The target is subunit IIB of a PTS cellobiose transporter from an unclassified Enterococcus, and the binder is an antibody Fv. The site centers on a helix that mixes basic, polar and hydrophobic side chains, and extends over neighboring loops, a strand and parts of other helices.

Target sequence: MEKVVFIDRSTLAGSLIKIFARNIQMLSEDQISVTVLTPERLASYRFSQEKIVLVDPLLSLTDPMIHQTIPPRIKRLSFPAKHYSGMNTEGILELIQQA

Starting Fv: VH: EVKLEESGGGLVQPGGSMKLSCAASGFTFKEYEMDWVRQSPEKGLEWVAEIDNYNSGGAIHYAESVKGRFTVSRDDSKSSVYLQMNSLRAEDTGIYYCSGYDYLYWGQGTLVTVSA VL: QVVLTQSPGIMSASPGEKVTITCSASSSVLVVYWFQQKPGTSPKLWIYSTNYLRSGVPARFRGSGSGTSYSLTISRMEAEDAATYYCQQLGKEPFTFGGGTKLEIK

Structure prediction before any mutation:
């Protein structure tokens, strides 16, 4: 089982990031586990074996809250805008698998 | 292996109160948002409330029809979610389900009847 | 709130027939989930995010749609497919459900 983190700027129910997270888990038949964090909760999150962090495209990877709190050993990317806006779950799954 | 089990339903008078429980097992409960959904012959399936997981800030969301009357809460140490229902009305009658993992898992439901 | 209108409300199909159930939204929605429910049981997730089959759902089922127009299709009806099907929209609170389509076997 691969562990992945998504950073979601929204606390609204049904956010696109939350939908992506659970759809990735279902589509991968639980071979990928996704933890969804807000930026505020990222500071207290203890990273261990996470493969990648994908960040809401409306947040900046250079934001100190994002940049300084993710361990350097962990790959981080923004959700590609094309996959995000088009609800391309398979594209995100492929991105995770190739990391 | 995943199991959700609702309890606490029954007969209650209008204006009364009732607390529903949902016990979960077979997954890492604290990492998932949990929902309450109810079903009645008159209104069909109706979303009631959601409580986000801890890592997403634990935000609580209610359907407008229950705001101010219902309170959802969770206890991650007991893998449980609760629905406190106050000021109950006849229109709140129905089978109440808890659901998790983005509606993948559902309990069997517990019947709430609000009748004089 | 977004109103989901399912059509038809009730229908019958013979074994082997193609079945199409529609779900129309009053305004554009993000994705639609489909649930199957048989009497005396809870709803079961059947199709998630418009077009993905839940693991174990037969390949004869297909989900499609975008914007305000969504459908569930069964390429060849089987007796076990007789149930009530509900759509649900996700993306705008409240997460409303359609009124259901009761599908009966002939």
């Amino acid at each position: 089982m691969e562990k992945v983190v998504f950073i979601d700027r929204s606390t609204l129910a049904g956010s696109l990031i939350k939908i992506f997270a659970r759809n990735i888990q279902m589509l991968s038949e639980d071979q990928i586990s996704v933890t969804v964090l807000t930026p505020e909760r990222l500071a207290s999150y203890r990273f261990s074996q996470e493969k990648i962090v994908l960040v809401d495209p409306l947040l900046s990877l250079t934001d100190p809250m994002i940049h300084q709190t993710i361990p350097p050993r962990i790959k981080r990317l923004s959700f590609p805008a094309k996959h995000y806006s088009g609800m391309n779950t398979e594209g995100i799954l492929e991105l995770i698998q190739q990391a | 292996e995943v199991k959700l089990e609702e309890s606490g339903g029954g007969l209650v008078q209008p204006g009364g109160s009732m607390k529903l429980s949902c016990a979960a097992s077979g997954f890492t409960f604290k990492e998932y948002e949990m929902d309450w959904v109810r079903q009645s012959p008159e209104k069909g399936l109706e979303w009631v409330a959601e409580i986000d997981n801890y890592n997403s800030g634990g935000a609580i969301h209610y359907a407008e029809s229950v705001k101010g009357r219902f309170t959802v809460s969770r206890d991650d140490s007991k893998s449980s979610v609760y629905l406190q229902m106050n000021s109950l009305r006849a229109e709140d009658t129905g089978i109440y389900y808890c659901s998790g993992y983005d509606y993948l898992y559902w309990g069997q439901g517990t019947l709430v009847t609000v009748s004089a | 709130q977004v109103v989901l209108t399912q059509s038809p409300g009730i229908m019958s199909a013979s074994p082997g027939e193609k079945v199409t159930i529609t779900c129309s939204a009053s305004s554009s929605v993000l994705v639609v989930y489909w649930f199957q429910q048989k009497p005396g049981t809870s709803p079961k997730l059947w199709i998630y995010s418009t077009n993905y089959l839940r693991s174990g759902v037969p390949a004869r089922f297909r989900g499609s749609g975008s914007g305000t127009s969504y459908s569930l299709t069964i390429s060849r009806m089987e007796a076990e497919d007789a149930a009530t099907y509900y759509c649900q929209q996700l993306g705008k609170e409240p997460f409303t459900f359609g009124g259901g389509t009761k599908l009966e076997i002939k």

Binder residues carry H: or L: for the heavy or light chain, and unprefixed residues belong to the target. Numbering is sequential along each chain, with no antibody scheme applied. All structures and binding effects here come from computer modelling, not from measurement. Each mutant is compared with the parent sequence, meaning the best design up to that point.

## H:Y101F/H:D102L

H:Y101F/H:D102L, in CDR-H3, gives a predicted gain and becomes the parent sequence. H:Tyr101 hydrogen-bonds to Gln25 and Asp30 and touches Met26, whereas phenylalanine gives these up and lies against Arg22 and Gln25. H:Leu102 keeps the aspartate's contact with Arg22 and also reaches Ile19. Nonpolar coverage of this helix may be worth more than the lost hydrogen bonds, though neither change is tested alone.

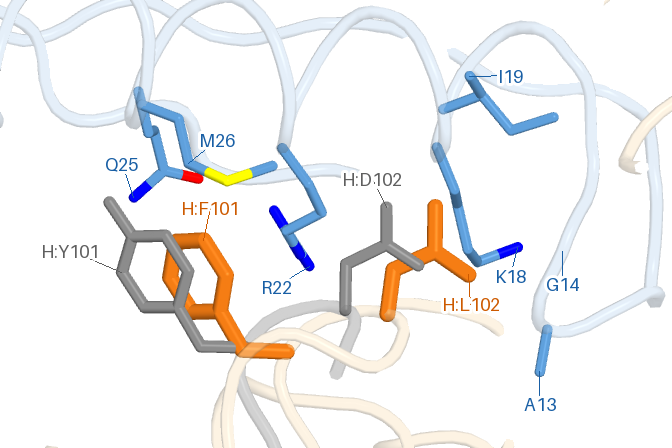
H:Y101F/H:D102L near Ile19, Arg22, Gln25 and Met26, with old side chains gray, new ones orange and target residues blue. In every panel, a dashed line is a polar contact in that particular model; the discussion ignores those that don't recur across predictions.

## H:Y54D/H:L102F/L:F95Y

H:Y54D/H:L102F/L:F95Y is predicted to be very harmful and is dropped. In the parent sequence, H:Tyr54 rests on Arg41, H:Leu102 on Ile19 and Arg22, and L:Phe95 on Gly14. The mutant cannot be placed reliably on the target, so there is no telling whether the lost ring or the added bulk is responsible.

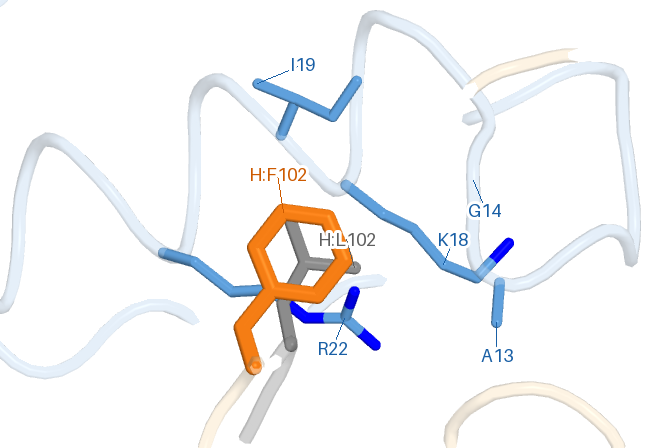
H:L102F beside Lys18, Ile19 and Arg22.

## L:G91V

The predicted effect of L:G91V is positive, and the change is kept. This CDR-L3 glycine has no lasting contact with the target, while valine meets Leu16. Contact with Ala13 also shifts from H:Glu33 and H:Asp52 to H:His61 and L:Phe95. The likely benefit is that a small hydrophobic side chain fills space beside a target leucine.

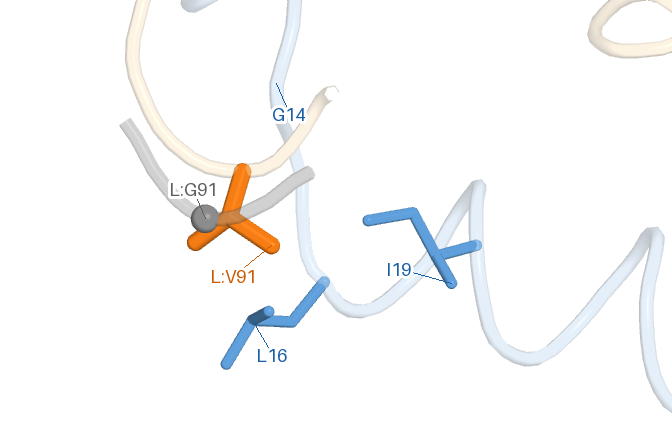
L:G91V with Gly14, Leu16 and Ile19.

## H:N53D/L:L30F/L:Y48F

H:N53D/L:L30F/L:Y48F is predicted to be harmless but no better, so the parent sequence stays. H:Asp53 only grazes the target, as the asparagine does, and L:Phe30 adds Met87 to the existing Leu16 contact. In the framework, L:Phe48 loses the tyrosine's hydrogen bond to the Leu27 backbone but sits against Asn23, Met26 and Leu27. That hydroxyl appears dispensable, unless the other changes make up for it.

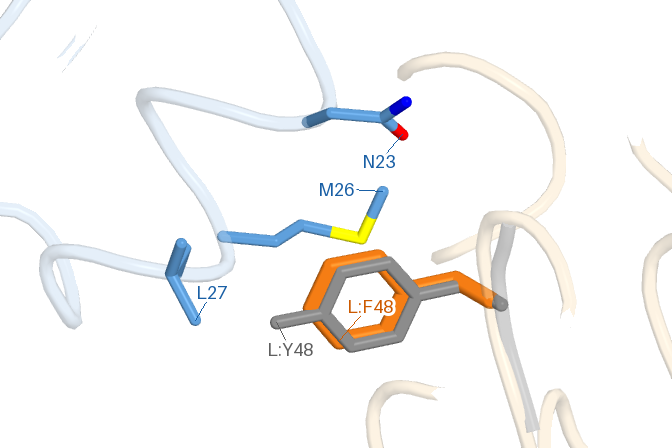
L:Y48F next to Asn23, Met26 and Leu27.

## H:N53Q/H:S56W

H:N53Q/H:S56W brings a large predicted loss and is discarded. In the parent's CDR-H2, H:Asn53 brushes Arg22 and Val36, and H:Ser56 hydrogen-bonds to the Val36 backbone. Tryptophan may be too large for a position so close to the strand, but the mutant yields no dependable complex to check this against.

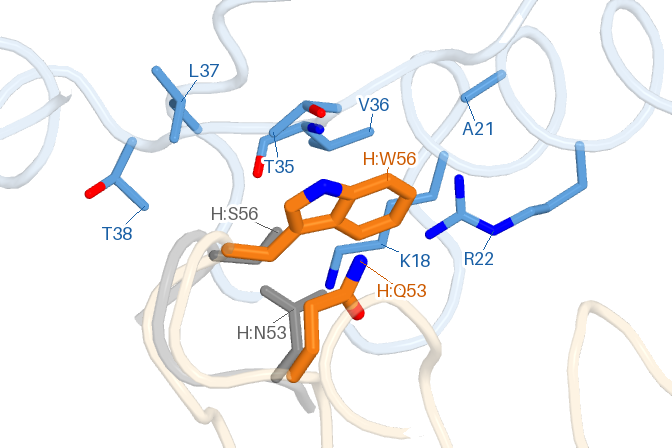
H:N53Q/H:S56W overlaid on the parent's pose, near Lys18, Arg22 and Val36.

## H:L102I/L:Y33W

For H:L102I/L:Y33W, the predicted effect is strongly negative, and neither change is kept. H:Ile102 retains the leucine's contacts with Ile19 and Arg22 and adds Lys18. L:Trp33, in CDR-L1, trades the tyrosine's hydrogen bond to Asn23 for contact with Ile19. Meanwhile L:Leu45 leaves Met26 and L:Tyr48 loses its bond to Leu27. The larger ring may displace the light chain, although isoleucine's different branching could also contribute.

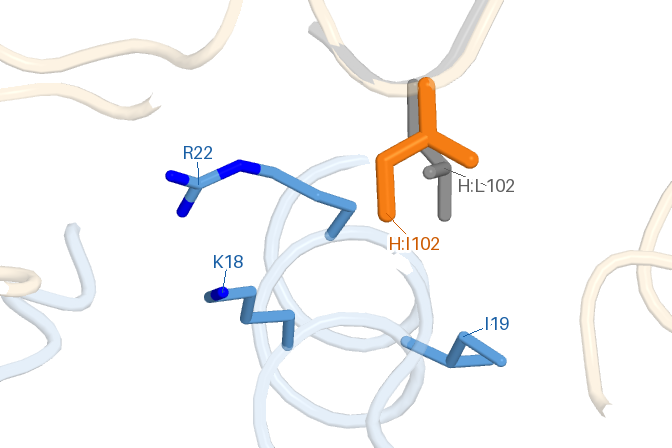
H:L102I with Lys18, Ile19 and Arg22.

## H:G57D

H:G57D is predicted to be harmful, leaving the parent sequence unchanged. The CDR-H2 glycine scarcely reaches Thr38. Aspartate forms a salt bridge with Arg41, but it also lies near Glu40, and H:Ser56 loses its bond to the Val36 backbone. Charge repulsion or reduced loop flexibility may outweigh the new ion pair in this background.

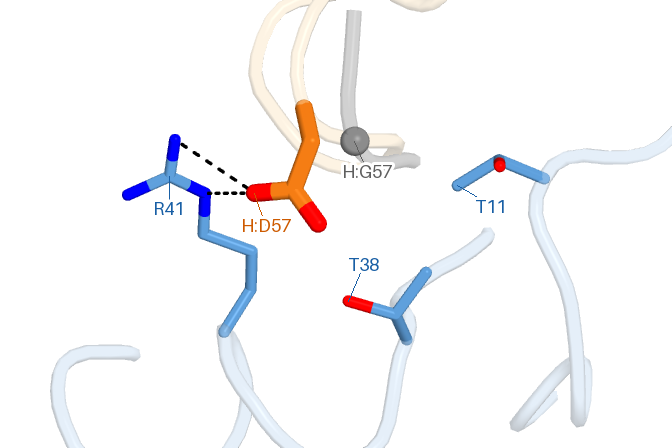
H:G57D near Thr11, Thr38 and Arg41.

## L:Y48A

A large predicted loss follows from L:Y48A, which is rejected. Alanine removes both the ring that covers Asn23 and Met26 and the hydroxyl that bonds to Leu27, and no convincing bound arrangement emerges. Since the mutant containing phenylalanine here is tolerated, the ring is probably the important part.

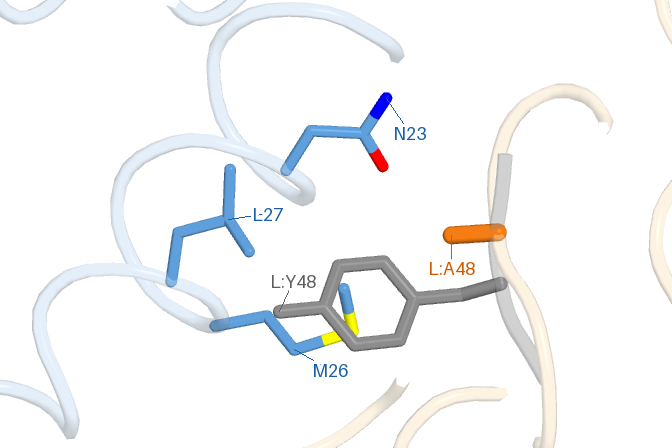
L:Y48A beside Asn23, Met26 and Leu27.

## H:L104W/L:Y52K

H:L104W/L:Y52K is predicted to be very harmful and is set aside. H:Trp104 touches Met26 just as the CDR-H3 leucine does, but L:Leu45 and L:Tyr48 both lose that methionine. In CDR-L2, L:Lys52 gains a salt bridge with Glu90 while giving up the tyrosine's contact with Leu27. Either change could be disturbing the hydrophobic packing around Met26 and Leu27, and the salt bridge apparently cannot compensate.

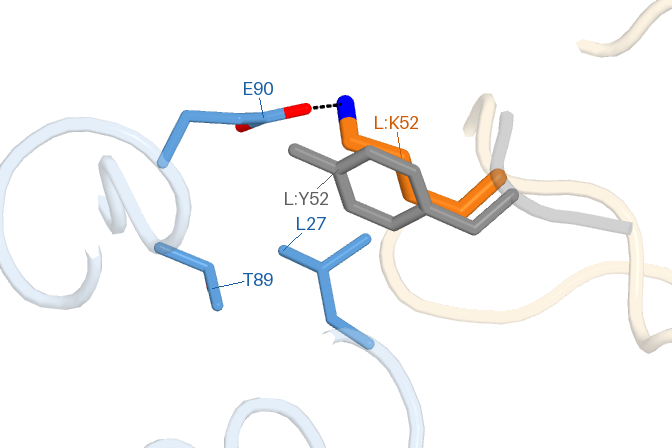
L:Y52K with Leu27, Thr89 and Glu90.

## L:Y48R

The predicted effect of L:Y48R is strongly negative, so tyrosine stays. As with alanine, the Fv has no trustworthy placement on the target. Arginine is large, but its flexible, charged side chain is presumably a poor substitute for an aromatic face against Asn23 and Met26.

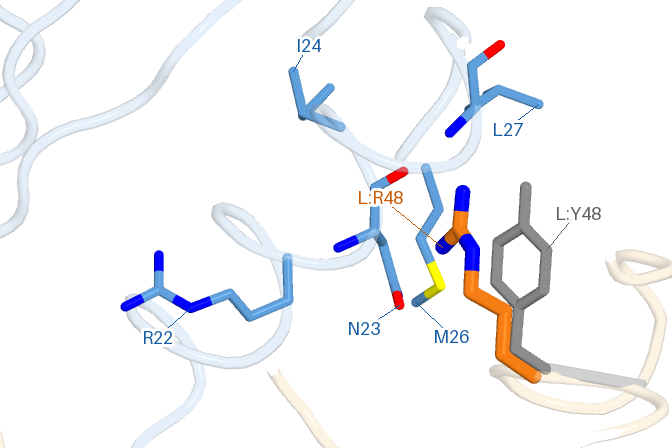
L:Y48R superimposed on the parent's pose, near Asn23, Met26 and Leu27.

## H:D52Y/H:N53D/L:Y52L/L:E93T

H:D52Y/H:N53D/L:Y52L/L:E93T is predicted to be helpful, and all four changes carry forward. H:Tyr52 gives up the aspartate's salt bridge with Lys18, instead lying against Lys18 and Thr11 and hydrogen-bonding to the Leu12 backbone. H:Asp53, at a previously marginal position, takes over the salt bridge, and H:Glu33 and H:Ser56 also engage Lys18.

L:Leu52 keeps Leu27 and touches Thr89 in place of Glu90, while L:Thr93 sits more firmly on Ala13 than the glutamate does. Moving the acid along by one position plausibly preserves charge pairing while making room for a ring, but the light-chain changes may share the credit.

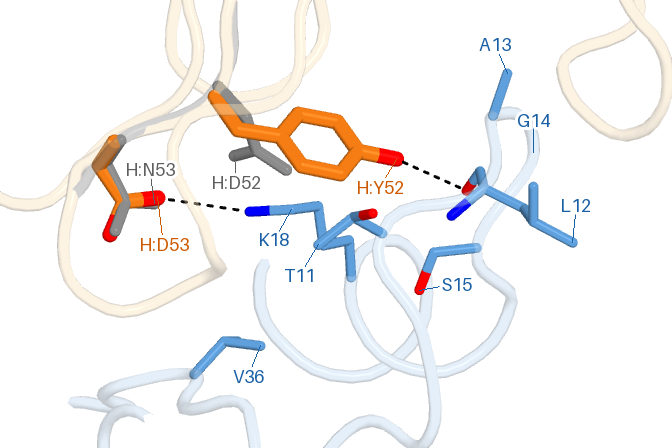
H:D52Y/H:N53D with Thr11, Leu12, Lys18 and Val36.

## H:Y52D/H:Y54E/H:G57N

H:Y52D/H:Y54E/H:G57N gives a predicted loss and is not retained. H:Asp52 pairs with Lys18 again but lacks the tyrosine's contacts with Thr11 and Leu12, and H:Glu33 loses its own bridge to Lys18. H:Glu54 preserves the backbone hydrogen bond to Arg41 without the ring's packing, and H:Asn57 remains as peripheral as glycine. Losing aromatic surface at either tyrosine is a reasonable explanation.

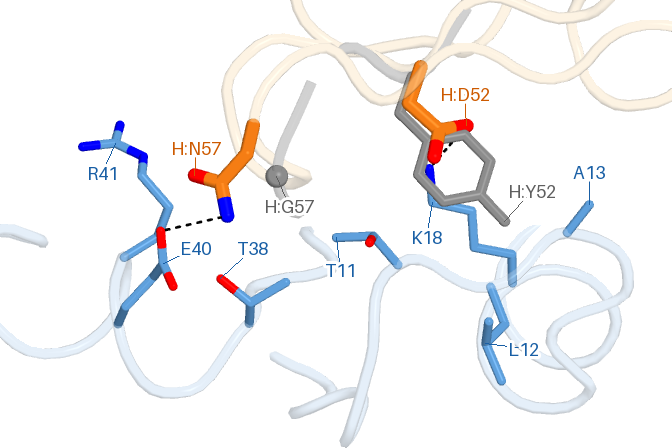
H:Y52D/H:G57N near Thr11, Lys18, Glu40 and Arg41.

## H:Y32H/L:L30N

With H:Y32H/L:L30N, the predicted loss is large, and the parent sequence stands. H:His32, in CDR-H1, stays against Arg22 but lacks the tyrosine's hydrogen bond to Gln25. L:Asn30 keeps Leu16 and bonds to the Ser85 backbone, but loses the leucine's contact with Met87. The bond from L:Ser49 to Asn23 also disappears. A polar amide may suit the Leu16 and Met87 patch poorly, though the histidine's share is unknown.

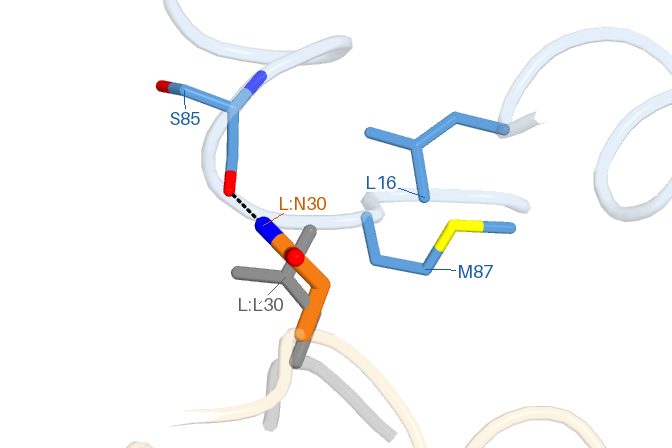
L:L30N beside Leu16, Ser85 and Met87.

## H:G57D/H:G58Y/L:N51K

The predicted effect of H:G57D/H:G58Y/L:N51K is positive, making this mutant the parent sequence. H:Asp57 again bridges to Arg41, and H:Tyr58, like the glycine it replaces, makes no persistent target contact. L:Lys51 pairs with Glu90, which the asparagine does not engage. Elsewhere, L:Leu52 picks up Glu90 and L:Leu90 meets Ile19.

H:G57D alone gives a predicted loss in an earlier parent, so its salt bridge cannot simply be credited. The benefit may come from the accompanying changes, or the altered CDR-H2 may now accommodate the aspartate.

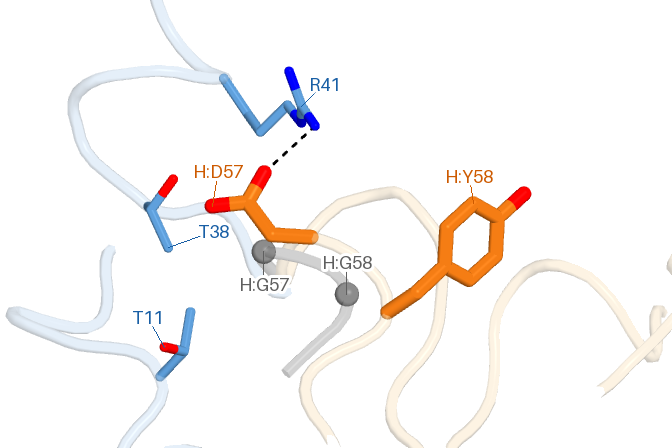
H:G57D/H:G58Y with Thr11, Thr38 and Arg41.

## H:Y52D/L:T93L

H:Y52D/L:T93L is predicted to be harmful and is dropped. L:Leu93 makes fuller contact with Ala13 than threonine does. H:Asp52 again exchanges the ring's packing and Leu12 hydrogen bond for a Lys18 salt bridge, and H:His61 loses its bond to the Thr11 backbone. Both mutants that restore this aspartate fare worse, which suggests a preference for tyrosine, although neither isolates it.

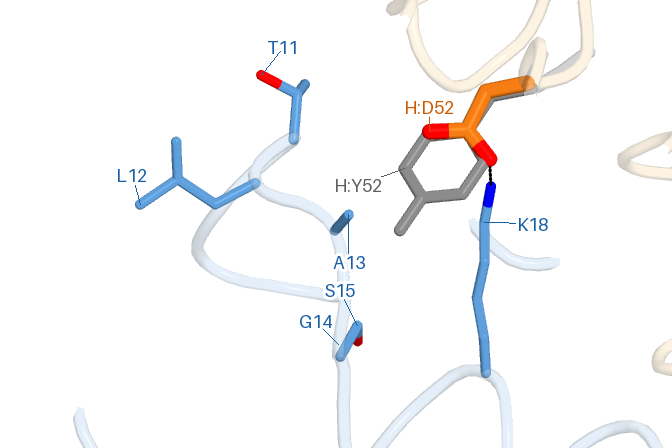
H:Y52D near Thr11, Leu12 and Lys18.

## H:E33S/L:V31Y

H:E33S/L:V31Y produces a large predicted loss and is rejected. In the parent sequence, H:Glu33 forms a salt bridge with Arg22, and L:Val31 touches Met87. Removing the charge or crowding the methionine could each be costly, but the modelled complex is too uncertain to distinguish them.

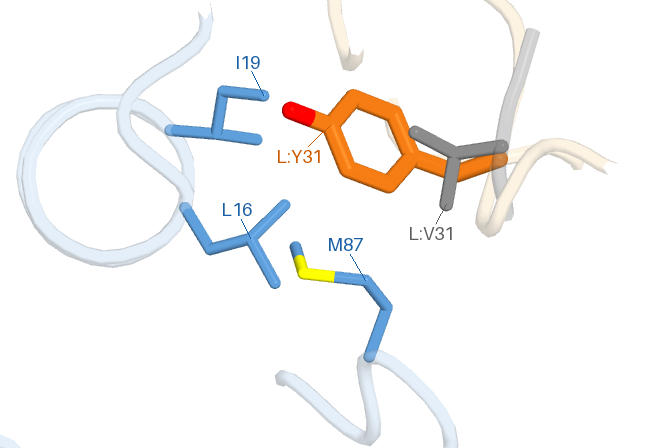
L:V31Y placed on the parent's pose, with Leu16, Ile19 and Met87.

## H:Y32D

The predicted effect of H:Y32D is neutral, and the change is not adopted. Tyrosine's packing against Arg22 and hydrogen bond to Gln25 give way to a salt bridge with Arg22, while H:Glu31 gains hydrogen bonds to Arg22 and Thr35. The new interactions seem roughly to balance those lost.

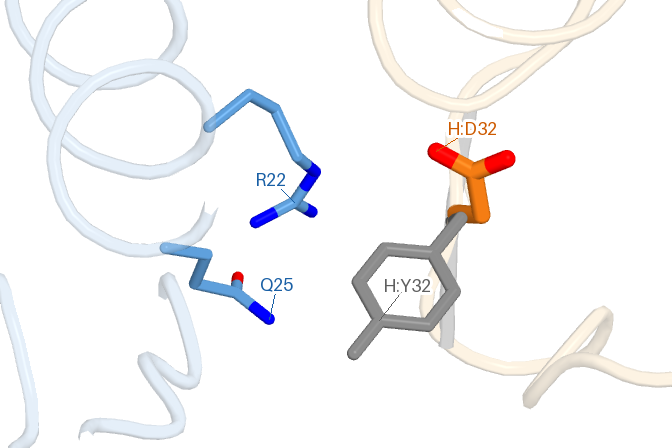
H:Y32D beside Arg22 and Gln25.

## The resulting design and the target's preferences

The best design overall is the one completed by H:G57D/H:G58Y/L:N51K. It also carries H:Y101F/H:D102L, L:G91V and H:D52Y/H:N53D/L:Y52L/L:E93T. It shows a large predicted gain over the starting Fv, with a confidently modelled interface.

Final Fv: VH: EVKLEESGGGLVQPGGSMKLSCAASGFTFKEYEMDWVRQSPEKGLEWVAEIYDYNSDYAIHYAESVKGRFTVSRDDSKSSVYLQMNSLRAEDTGIYYCSGFLYLYWGQGTLVTVSA VL: QVVLTQSPGIMSASPGEKVTITCSASSSVLVVYWFQQKPGTSPKLWIYSTKLLRSGVPARFRGSGSGTSYSLTISRMEAEDAATYYCQQLVKTPFTFGGGTKLEIK

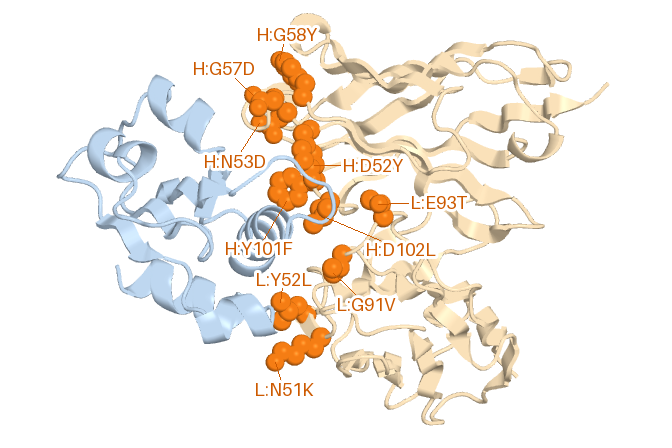
The whole final complex, with the target pale blue, the binder pale orange and side chains that differ from the start shown as orange spheres.

The predictions favor hydrophobic coverage of the central helix: H:Phe101 and H:Leu102 across Ile19, Arg22 and Gln25, and H:Leu104, L:Leu45 and an aromatic ring at L:48 around Met26. Nearby, L:Tyr33 supplies a hydrogen bond to Asn23, and nonpolar residues at L:30 and L:31 cover Leu16 and Met87. Valine is favored over glycine at L:91, even though its Leu16 contact is not steady in the final complex.

Around that core, the favored designs pair the target's charges: H:Glu33 with Arg22, H:Asp53 with Lys18, L:Lys51 with Glu90 and, depending on context, H:Asp57 with Arg41. They also keep tyrosines at H:52 and H:54 against Lys18 and Arg41, while H:32 accepts tyrosine or aspartate. Most of these preferences rest on changes made in groups.

The predictions argue most directly against removing the ring at L:48. They also disfavor the mutants with tryptophan at H:56, H:104 or L:33, and those that give up packing at H:52 or L:52 for a salt bridge.